# Mutational analysis of a minibinder against a Devosia response regulator

The binder covers a surface on a response regulator from Devosia where a helix presents aromatic and aliphatic side chains, bordered by charged residues and neighbouring strands and loops. The binder itself has 67 residues arranged in three helices. All structures and binding outcomes described here are computational predictions, and none comes from an assay.

Target sequence: MLHGTTVLVIEEEFLIALDIQRMLEALGAGEIFFARSAAEASRQQELWAGAGLAIIDMALQRTAALDLIPQLLGDGVAVVLCSADAALKHARVPQFPNLPVVTKPMAETDLVHAIGKVFSSPV

Starting binder sequence: HLSRKERRELRINRKLMKFARILEKYKKNGGDDIDEVIEKVVDKVKEIFENVDIEKVKKLLKKFLSN

Structure prediction before any mutation:
């Protein structure tokens, strides 16, 4: 499914990040770059500059994440958001209402569905 | 209402949340031997996940434990 795509993952919790890594590898991801926050990822843009997909945890509603997401979208990077708050599964991030949100802990089927959505919308 | 697959995923997720709290406690206490902590974490990861690549687990864990 991912066909060796480089993936950026922004997640502060180790075991959740590991679970995401295992799912992405099963889906055929290439290199997976991890950052614990959007600010950390922004400082290391050279490392993920070739990414085709980003999975971004919105649990820390930080301004750095709000700045980074438009940059990723402008660079042609597909973006999937994740959130620990299951009560917000119907809510959208107001700034990015078209981006899919996957609840944590992620089910692989939900991640596959979200990736399919963002890859099916090339411009 | 939960399928067999959904129940398995829920069990895994409960273990992940419990284990995340253990890691937070270690970070706050500033453990004396990071290699010992890494070994304990790896043992728990093996308990949670089948067929893990231990070197990849350690590499990712060191990323999350470093400043």
């Amino acid at each position: 499914m991912l066909h060796g795509t480089t993936v950026l993952v922004i997640e502060e919790e180790f075991l959740i990040a590991l679970d995401i890594q295992r799912m992405l590898e099963a889906l055929g991801a290439g290199e997976i770059f991890f950052a614990r926050s959007a600010a950390e990822a922004s400082r290391q843009q050279e490392l993920w500059a070739g990414a085709g997909l980003a999975i971004i945890d919105m649990a820390l509603q930080r301004t750095a994440a709000l700045d980074l997401i438009p940059q990723l979208l402008g660079d042609g990077v597909a973006v999937v958001l994740c959130s620990a708050d299951a009560a917000l599964k119907h809510a959208r991030v107001p700034q990015f209402p078209n981006l899919p949100v996957v609840t944590k802990p992620m089910a692989e089927t939900d991640l596959v569905h979200a990736i399919g959505k963002v890859f099916s919308s090339p411009v | 209402h939960l399928s067999r697959k959904e129940r398995r995923e829920l069990r895994i997720n409960r273990k992940l949340m419990k284990f995340a709290r253990i890691l937070e406690k270690y970070k706050k206490n500033g453990g004396d031997d990071i290699d010992e902590v890494i070994e304990k974490v790896v043992d728990k990861v093996k308990e949670i996940f089948e067929n893990v690549d231990i070197e990849k687990v350690k590499k990712l864990l060191k990323k999350f434990l470093s400043n």

In the starting model, binder helices 2 and 3 gather around target Phe14 and Leu18, while helix 1 reaches target Leu15, Asp19 and Pro105. Each step mutates the parent sequence, meaning the best design so far, and is compared with it.

## Phe49Ile and Lys63Arg

Phe49Ile with Lys63Arg is predicted to destabilize the complex, so the parent sequence stays. In the parent, loop residue Phe49 lies against target Leu18, Asp19 and Arg22, and Lys63 of helix 3 forms a salt bridge with target Glu40. The variant cannot be placed reliably. Since arginine keeps the charge, loss of the broad aromatic ring is the likelier cause.

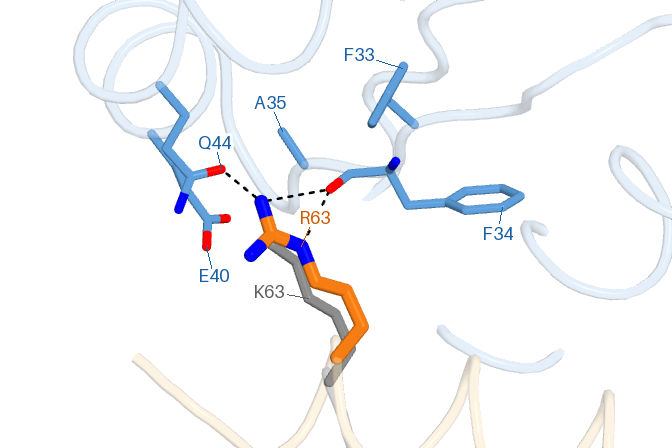
Lys63Arg near target Phe34, Glu40 and Gln44, with the old side chain gray, the new one orange and target residues blue. The close-ups each come from a single predicted structure, whose polar contacts are dashed; the description keeps to bonds found in a majority of the models.

## Ala20Phe and Lys56His

Ala20Phe with Lys56His reduces predicted target engagement, and neither is kept. Binder Ala20 in helix 1 only grazes target Glu13 and Leu15, whereas binder Lys56 in helix 3 pairs with target Glu25. No dependable arrangement emerges for the variant. Histidine, shorter and mostly neutral, may forfeit the salt bridge, and the rigid phenylalanine may fit poorly.

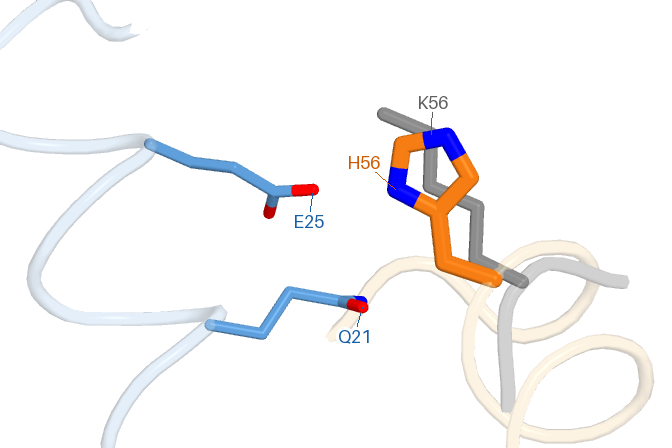
Lys56His beside target Gln21 and Glu25.

## Phe19Tyr and Val45Met

It would seem that Phe19Tyr with Val45Met leaves predicted affinity lower, so the pair is dropped. Binder Phe19 in helix 1 brushes target Leu15, and binder Val45 in helix 2 rests on target Leu18. An added hydroxyl or a longer, flexible chain could disturb this nonpolar region, although the variant's position is too uncertain to tell.

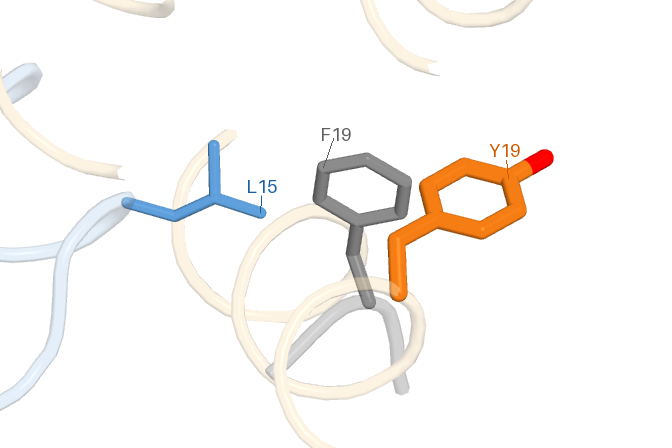
Phe19Tyr beside target Leu15, with the variant superimposed on the parent's pose.

## Asn13Phe and Asn67Gln

Computed affinity following Asn13Phe and Asn67Gln turns out lower, and the parent sequence is retained. Binder Asn13 in helix 1 sits against target Pro105, while the binder's terminal Asn67 hardly reaches target Arg36. The new contacts are unresolved, but a bulky ring beside the proline seems more disruptive than a slightly longer amide at the chain end.

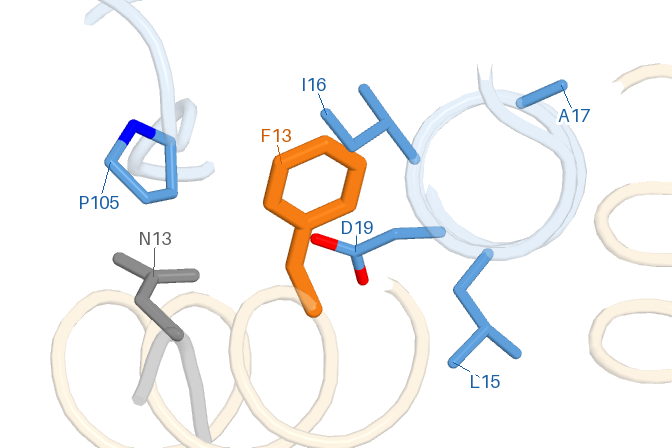
Asn13Phe near target Ile16, Asp19 and Pro105, overlaid on the parent's pose.

## Ile48Tyr and Phe49Asp

Ile48Tyr with Phe49Asp destabilizes the modelled complex and is discarded. Binder Ile48 in helix 2 has only marginal contact with target Leu15. Aspartate at binder position 49 would remove the ring covering target Leu18 and bring a negative charge near target Asp19. This plausibly explains the loss, though no trustworthy bound structure is available to confirm it.

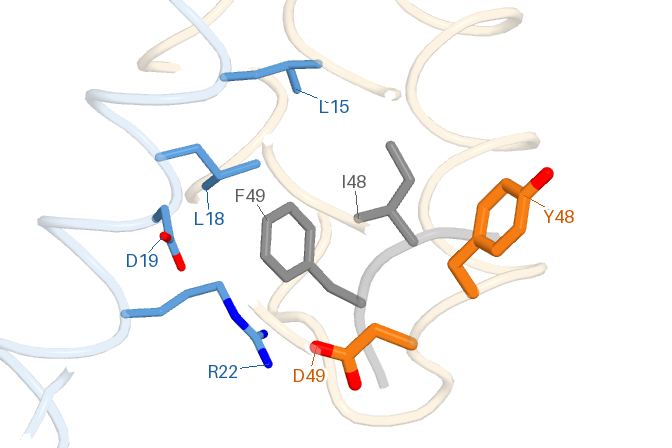
Phe49Asp and Ile48Tyr near target Leu15, Leu18, Asp19 and Arg22, overlaid on the parent's pose.

## Val45Met and Leu60Gln

With Val45Met and Leu60Gln, predicted engagement falls below that of the parent sequence, which stands. Binder Leu60 in helix 3 nestles among target Phe14, Ala17, Leu18 and Phe34, where a polar amide would probably lack hydrogen-bond partners. However, the variant has no well-defined placement, and methionine at binder position 45, beside target Leu18, may also contribute.

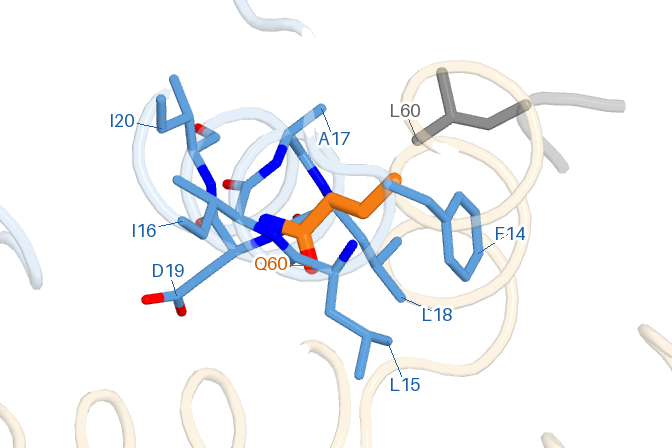
Leu60Gln near target Phe14, Ala17 and Leu18, overlaid on the parent's pose.

## Glu50Ser and Lys63His

Glu50Ser with Lys63His appears to leave predicted affinity about where it was, and the pair is not adopted. In the binder's loop, serine gives up the faint contact of Glu50 with target Arg22. Binder His63 exchanges the salt bridge to target Glu40 for a hydrogen bond to the backbone of target Phe34, suggesting that this charge pair is replaceable.

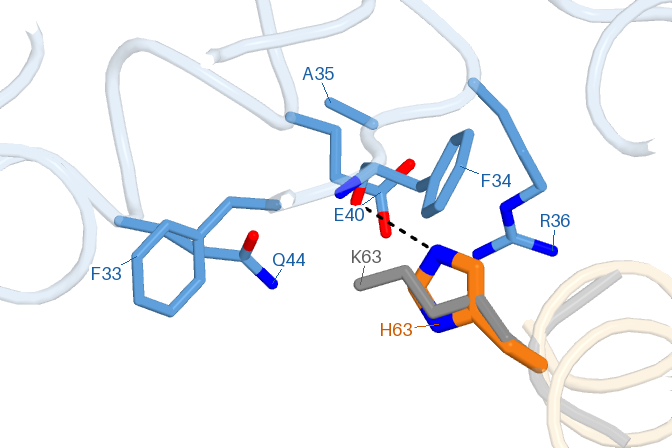
Lys63His near target Phe34, Arg36 and Glu40.

## Leu60Thr and Phe64Tyr

Predicted affinity after Leu60Thr and Phe64Tyr proves lower, so neither is carried forward. Binder Phe64 in helix 3 lies against target Glu11 through Phe14, Ala17 and Arg36. Tyrosine preserves that ring, whereas threonine is shorter and more polar than leucine and may underfill the hydrophobic site nearby. Without a credible pose, the two effects cannot be separated.

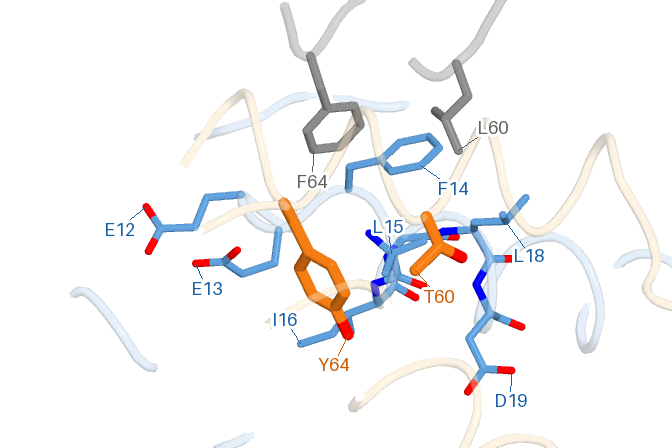
Phe64Tyr and Leu60Thr near target Glu13, Phe14, Ala17 and Leu18, overlaid on the parent's pose.

## Leu60Phe and Phe64Ile

Leu60Phe with Phe64Ile is expected to destabilize the complex, and the parent sequence remains. The aromatic and aliphatic side chains facing target Phe14 and Ala17 effectively trade places, and the binder is not docked with any certainty. Both positions stay hydrophobic, which suggests that shape matters here as well.

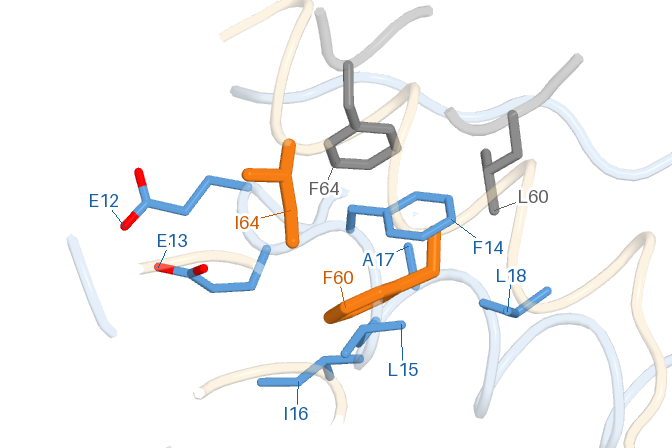
Phe64Ile and Leu60Phe around target Phe14, Ala17 and Leu18, overlaid on the parent's pose.

## Lys5Glu and Leu16Thr

Lys5Glu with Leu16Thr greatly improves predicted engagement, and this variant becomes the parent sequence. Both lie in helix 1. Binder Lys5 scarcely meets target Thr109, whereas Glu5 rests on target Ala107. At binder position 16, leucine's contacts with target Leu15 and Asp19 give way to threonine's contact with target Glu13.

Binder Ile12 now packs against target Leu15 and Asp19, and binder Arg8 gains a hydrogen bond to the backbone of target Met106. The smaller threonine may let the helix settle more closely, but neither mutation is tested alone.

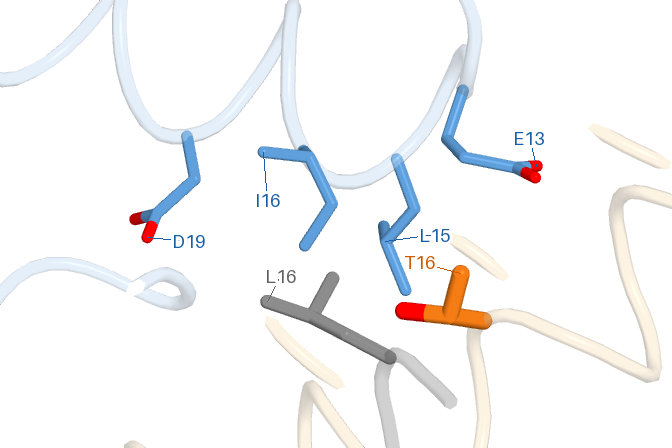
Leu16Thr among target Glu13, Leu15, Ile16 and Asp19.

## Lys15Val and Leu61Met

It would seem that Lys15Val with Leu61Met leaves computed affinity far lower, and both are rejected. In helix 1, binder Val15 packs against target Leu15, which the lysine only skims. In helix 3, binder Met61 keeps leucine's contact with target Phe14. The losses lie elsewhere: binder Ile12, Val45 and Phe49 part from target Asp19, Phe14 and Leu15, respectively. Valine's low helix propensity or methionine's different shape may shift the helices.

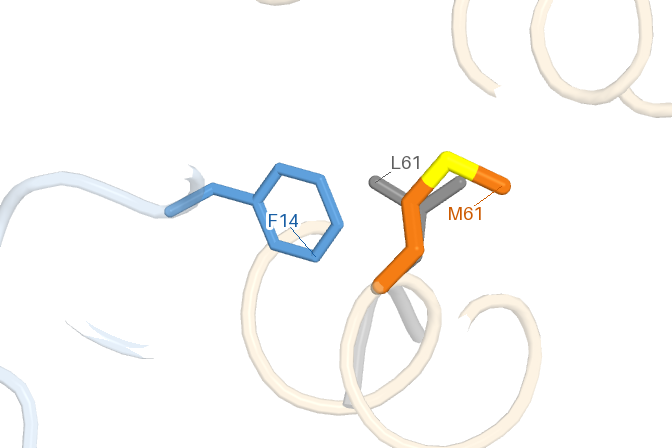
Leu61Met beside target Phe14.

## Ala20Arg and Ser66Gln

Predicted affinity following Ala20Arg and Ser66Gln turns out higher, and both enter the parent sequence. Where alanine hardly reaches target Glu13, the long, positively charged binder Arg20 forms a salt bridge with it. Binder loop position 66 keeps its backbone hydrogen bond to target Arg36. The new charge pair is therefore the more likely contributor, although it is not isolated.

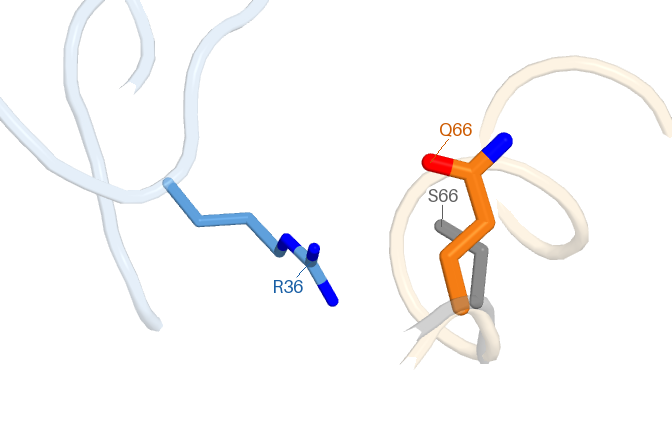
Ser66Gln beside target Arg36.

## Glu9Ile and Lys63Phe

Glu9Ile with Lys63Phe is predicted to stabilize the complex, and both are carried forward. In helix 1, binder Glu9 touches target Pro105 and hydrogen-bonds to the backbone of target Ala107. Isoleucine replaces that bond with packing along target Pro105, Met106 and Ala107.

Binder Phe63 gives up lysine's salt bridge to target Glu40 and hydrogen bond to target Gln44. It lies instead across target Phe34, Ala35 and Arg36, making a backbone hydrogen bond to the arginine. Taken together, broader packing seems to outweigh the lost polar contacts.

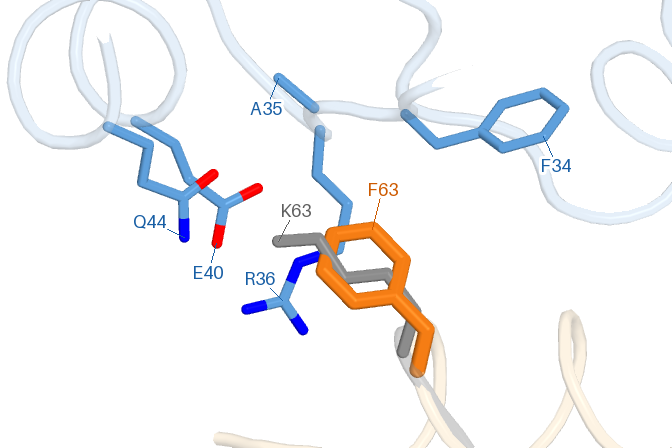
Lys63Phe near target Phe34, Ala35, Arg36, Glu40 and Gln44.

## Leu23Asn and Leu60Met

Modelled engagement is sharply reduced by Leu23Asn with Leu60Met, so the parent sequence holds. Binder Leu23 in helix 1 rests on target Phe14, while the polar asparagine makes no lasting contact. Binder Met60 retains leucine's partners. Elsewhere, binder Ile9 and Lys56 lose packing with target Met106 and Glu25, respectively.

Binder Arg20 and Phe64 gain packing with target Glu13 and Phe34, and binder Lys27 is no longer near the like-charged target Arg36, yet these changes do not compensate. Uncovering target Phe14 is a plausible cause, though methionine may also fit less well.

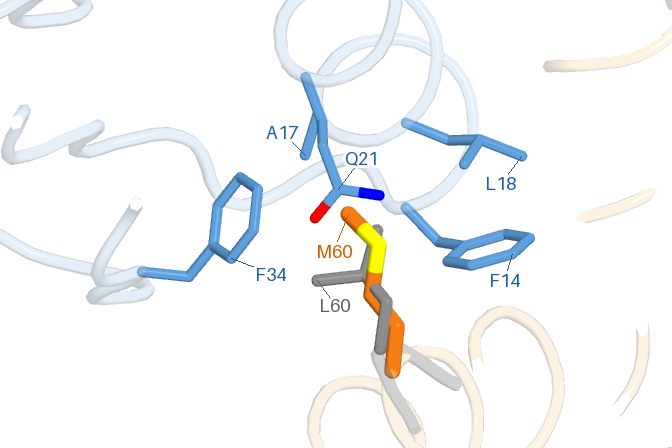
Leu60Met among target Phe14, Ala17, Leu18 and Phe34.

## Lys15Arg and Ile48Leu

Lys15Arg with Ile48Leu seems to leave expected affinity much where it was, and neither is kept. As in the parent, binder position 15 just brushes target Leu15 and position 48 packs against it. Binder Arg20 gains packing with target Glu13, while binder Phe49 loses it with target Asp19. Conserving charge and hydrophobic bulk apparently changes little here.

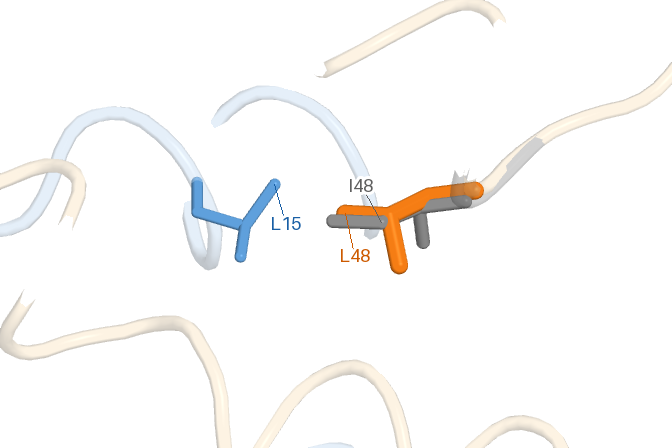
Ile48Leu beside target Leu15.

## Glu5Asp and Phe64Tyr

Computed affinity after Glu5Asp and Phe64Tyr turns out essentially unchanged, and the parent sequence stays. Like the glutamate, binder Asp5 touches target Ala107 and hydrogen-bonds to the backbone of target Glu108, close to that residue's negative charge. Binder Tyr64 keeps the ring's contacts and adds a hydrogen bond to the backbone of target Glu11, perhaps offset by the cost of desolvating the hydroxyl. This tolerance points toward Leu60Thr as the earlier liability, although that step uses a different parent.

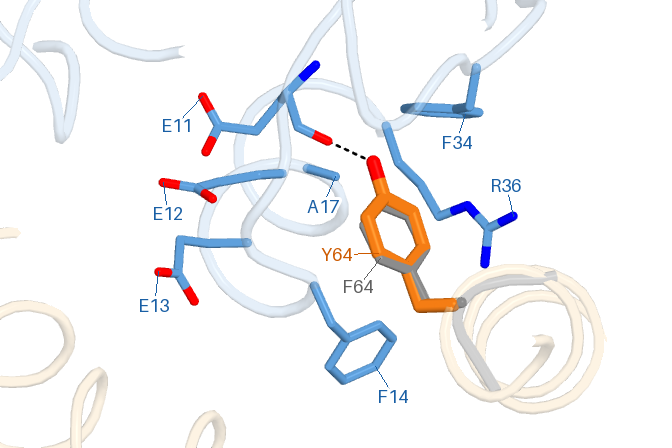
Phe64Tyr near target Glu11, Phe14, Ala17 and Arg36.

## Glu50Asp and Phe64Ile

Glu50Asp with Phe64Ile strongly destabilizes the predicted complex and is not retained. Of the ring's partners, binder Ile64 keeps only target Phe14. Binder Phe63 and Gln66 also lose their backbone hydrogen bonds to target Arg36, and Phe63 no longer packs against it. Binder Asp50 loses the backbone hydrogen bond to target Arg22, but binder Asn51 takes it over, so the missing ring is the more probable cause.

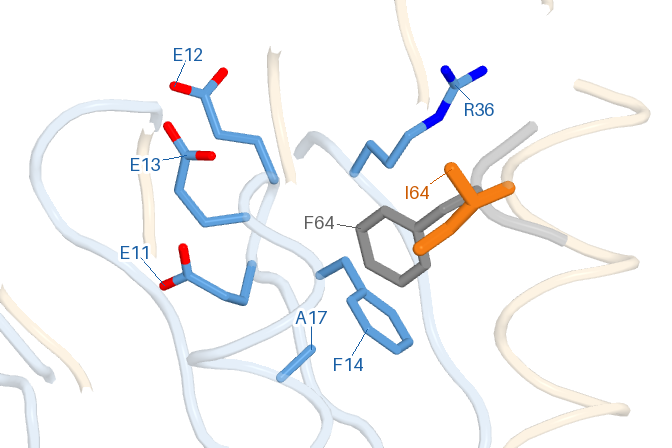
Phe64Ile near target Glu11, Glu13, Phe14 and Arg36.

## The resulting design and the target's preferences

The best design carries Lys5Glu, Glu9Ile, Leu16Thr, Ala20Arg, Lys63Phe and Ser66Gln. It is predicted to bind far better than the starting sequence, with a confidently modelled interface.

Final binder sequence: HLSREERRILRINRKTMKFRRILEKYKKNGGDDIDEVIEKVVDKVKEIFENVDIEKVKKLLKFFLQN

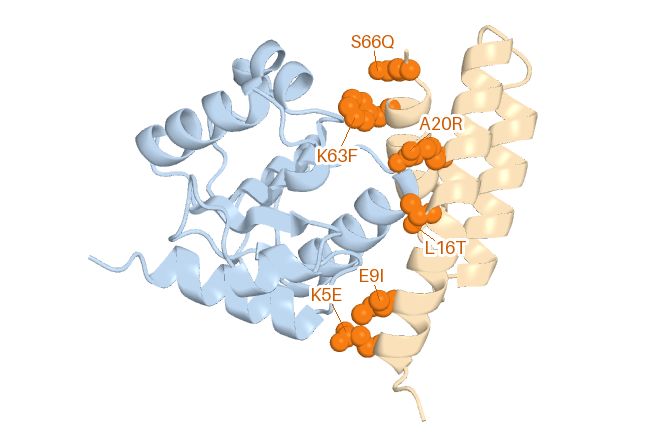
The whole final complex, with the target pale blue, the binder pale orange and side chains that differ from the start as orange spheres.

The predictions favor a hydrophobic cover over target Phe14, Leu15 and Leu18, supplied by binder Ile12, Phe19, Leu23, Val41, Val45, Ile48, Phe49, Val57, Leu60, Leu61 and Phe64. Within it, they favor leucine at positions 23 and 60, phenylalanine at 49, and either phenylalanine or tyrosine at 64.

Around this core, the favored binder has a ring at 63 against target Phe34 to Arg36, an aliphatic residue at 9 along target Pro105 to Ala107, and positive charges at 8, 20 and 56 opposite target Asp19, Glu13 and Glu25. Threonine at binder position 16 is favored together with an acidic residue at 5.

Because mutations come in pairs, the cautions remain inferences. The predictions argue against polar replacements at binder positions 23, 49 and 60, removal of the rings at 49 and 64, a bulky ring at 13, and methionine at 45, 60 or 61, even where the local contacts appear to survive.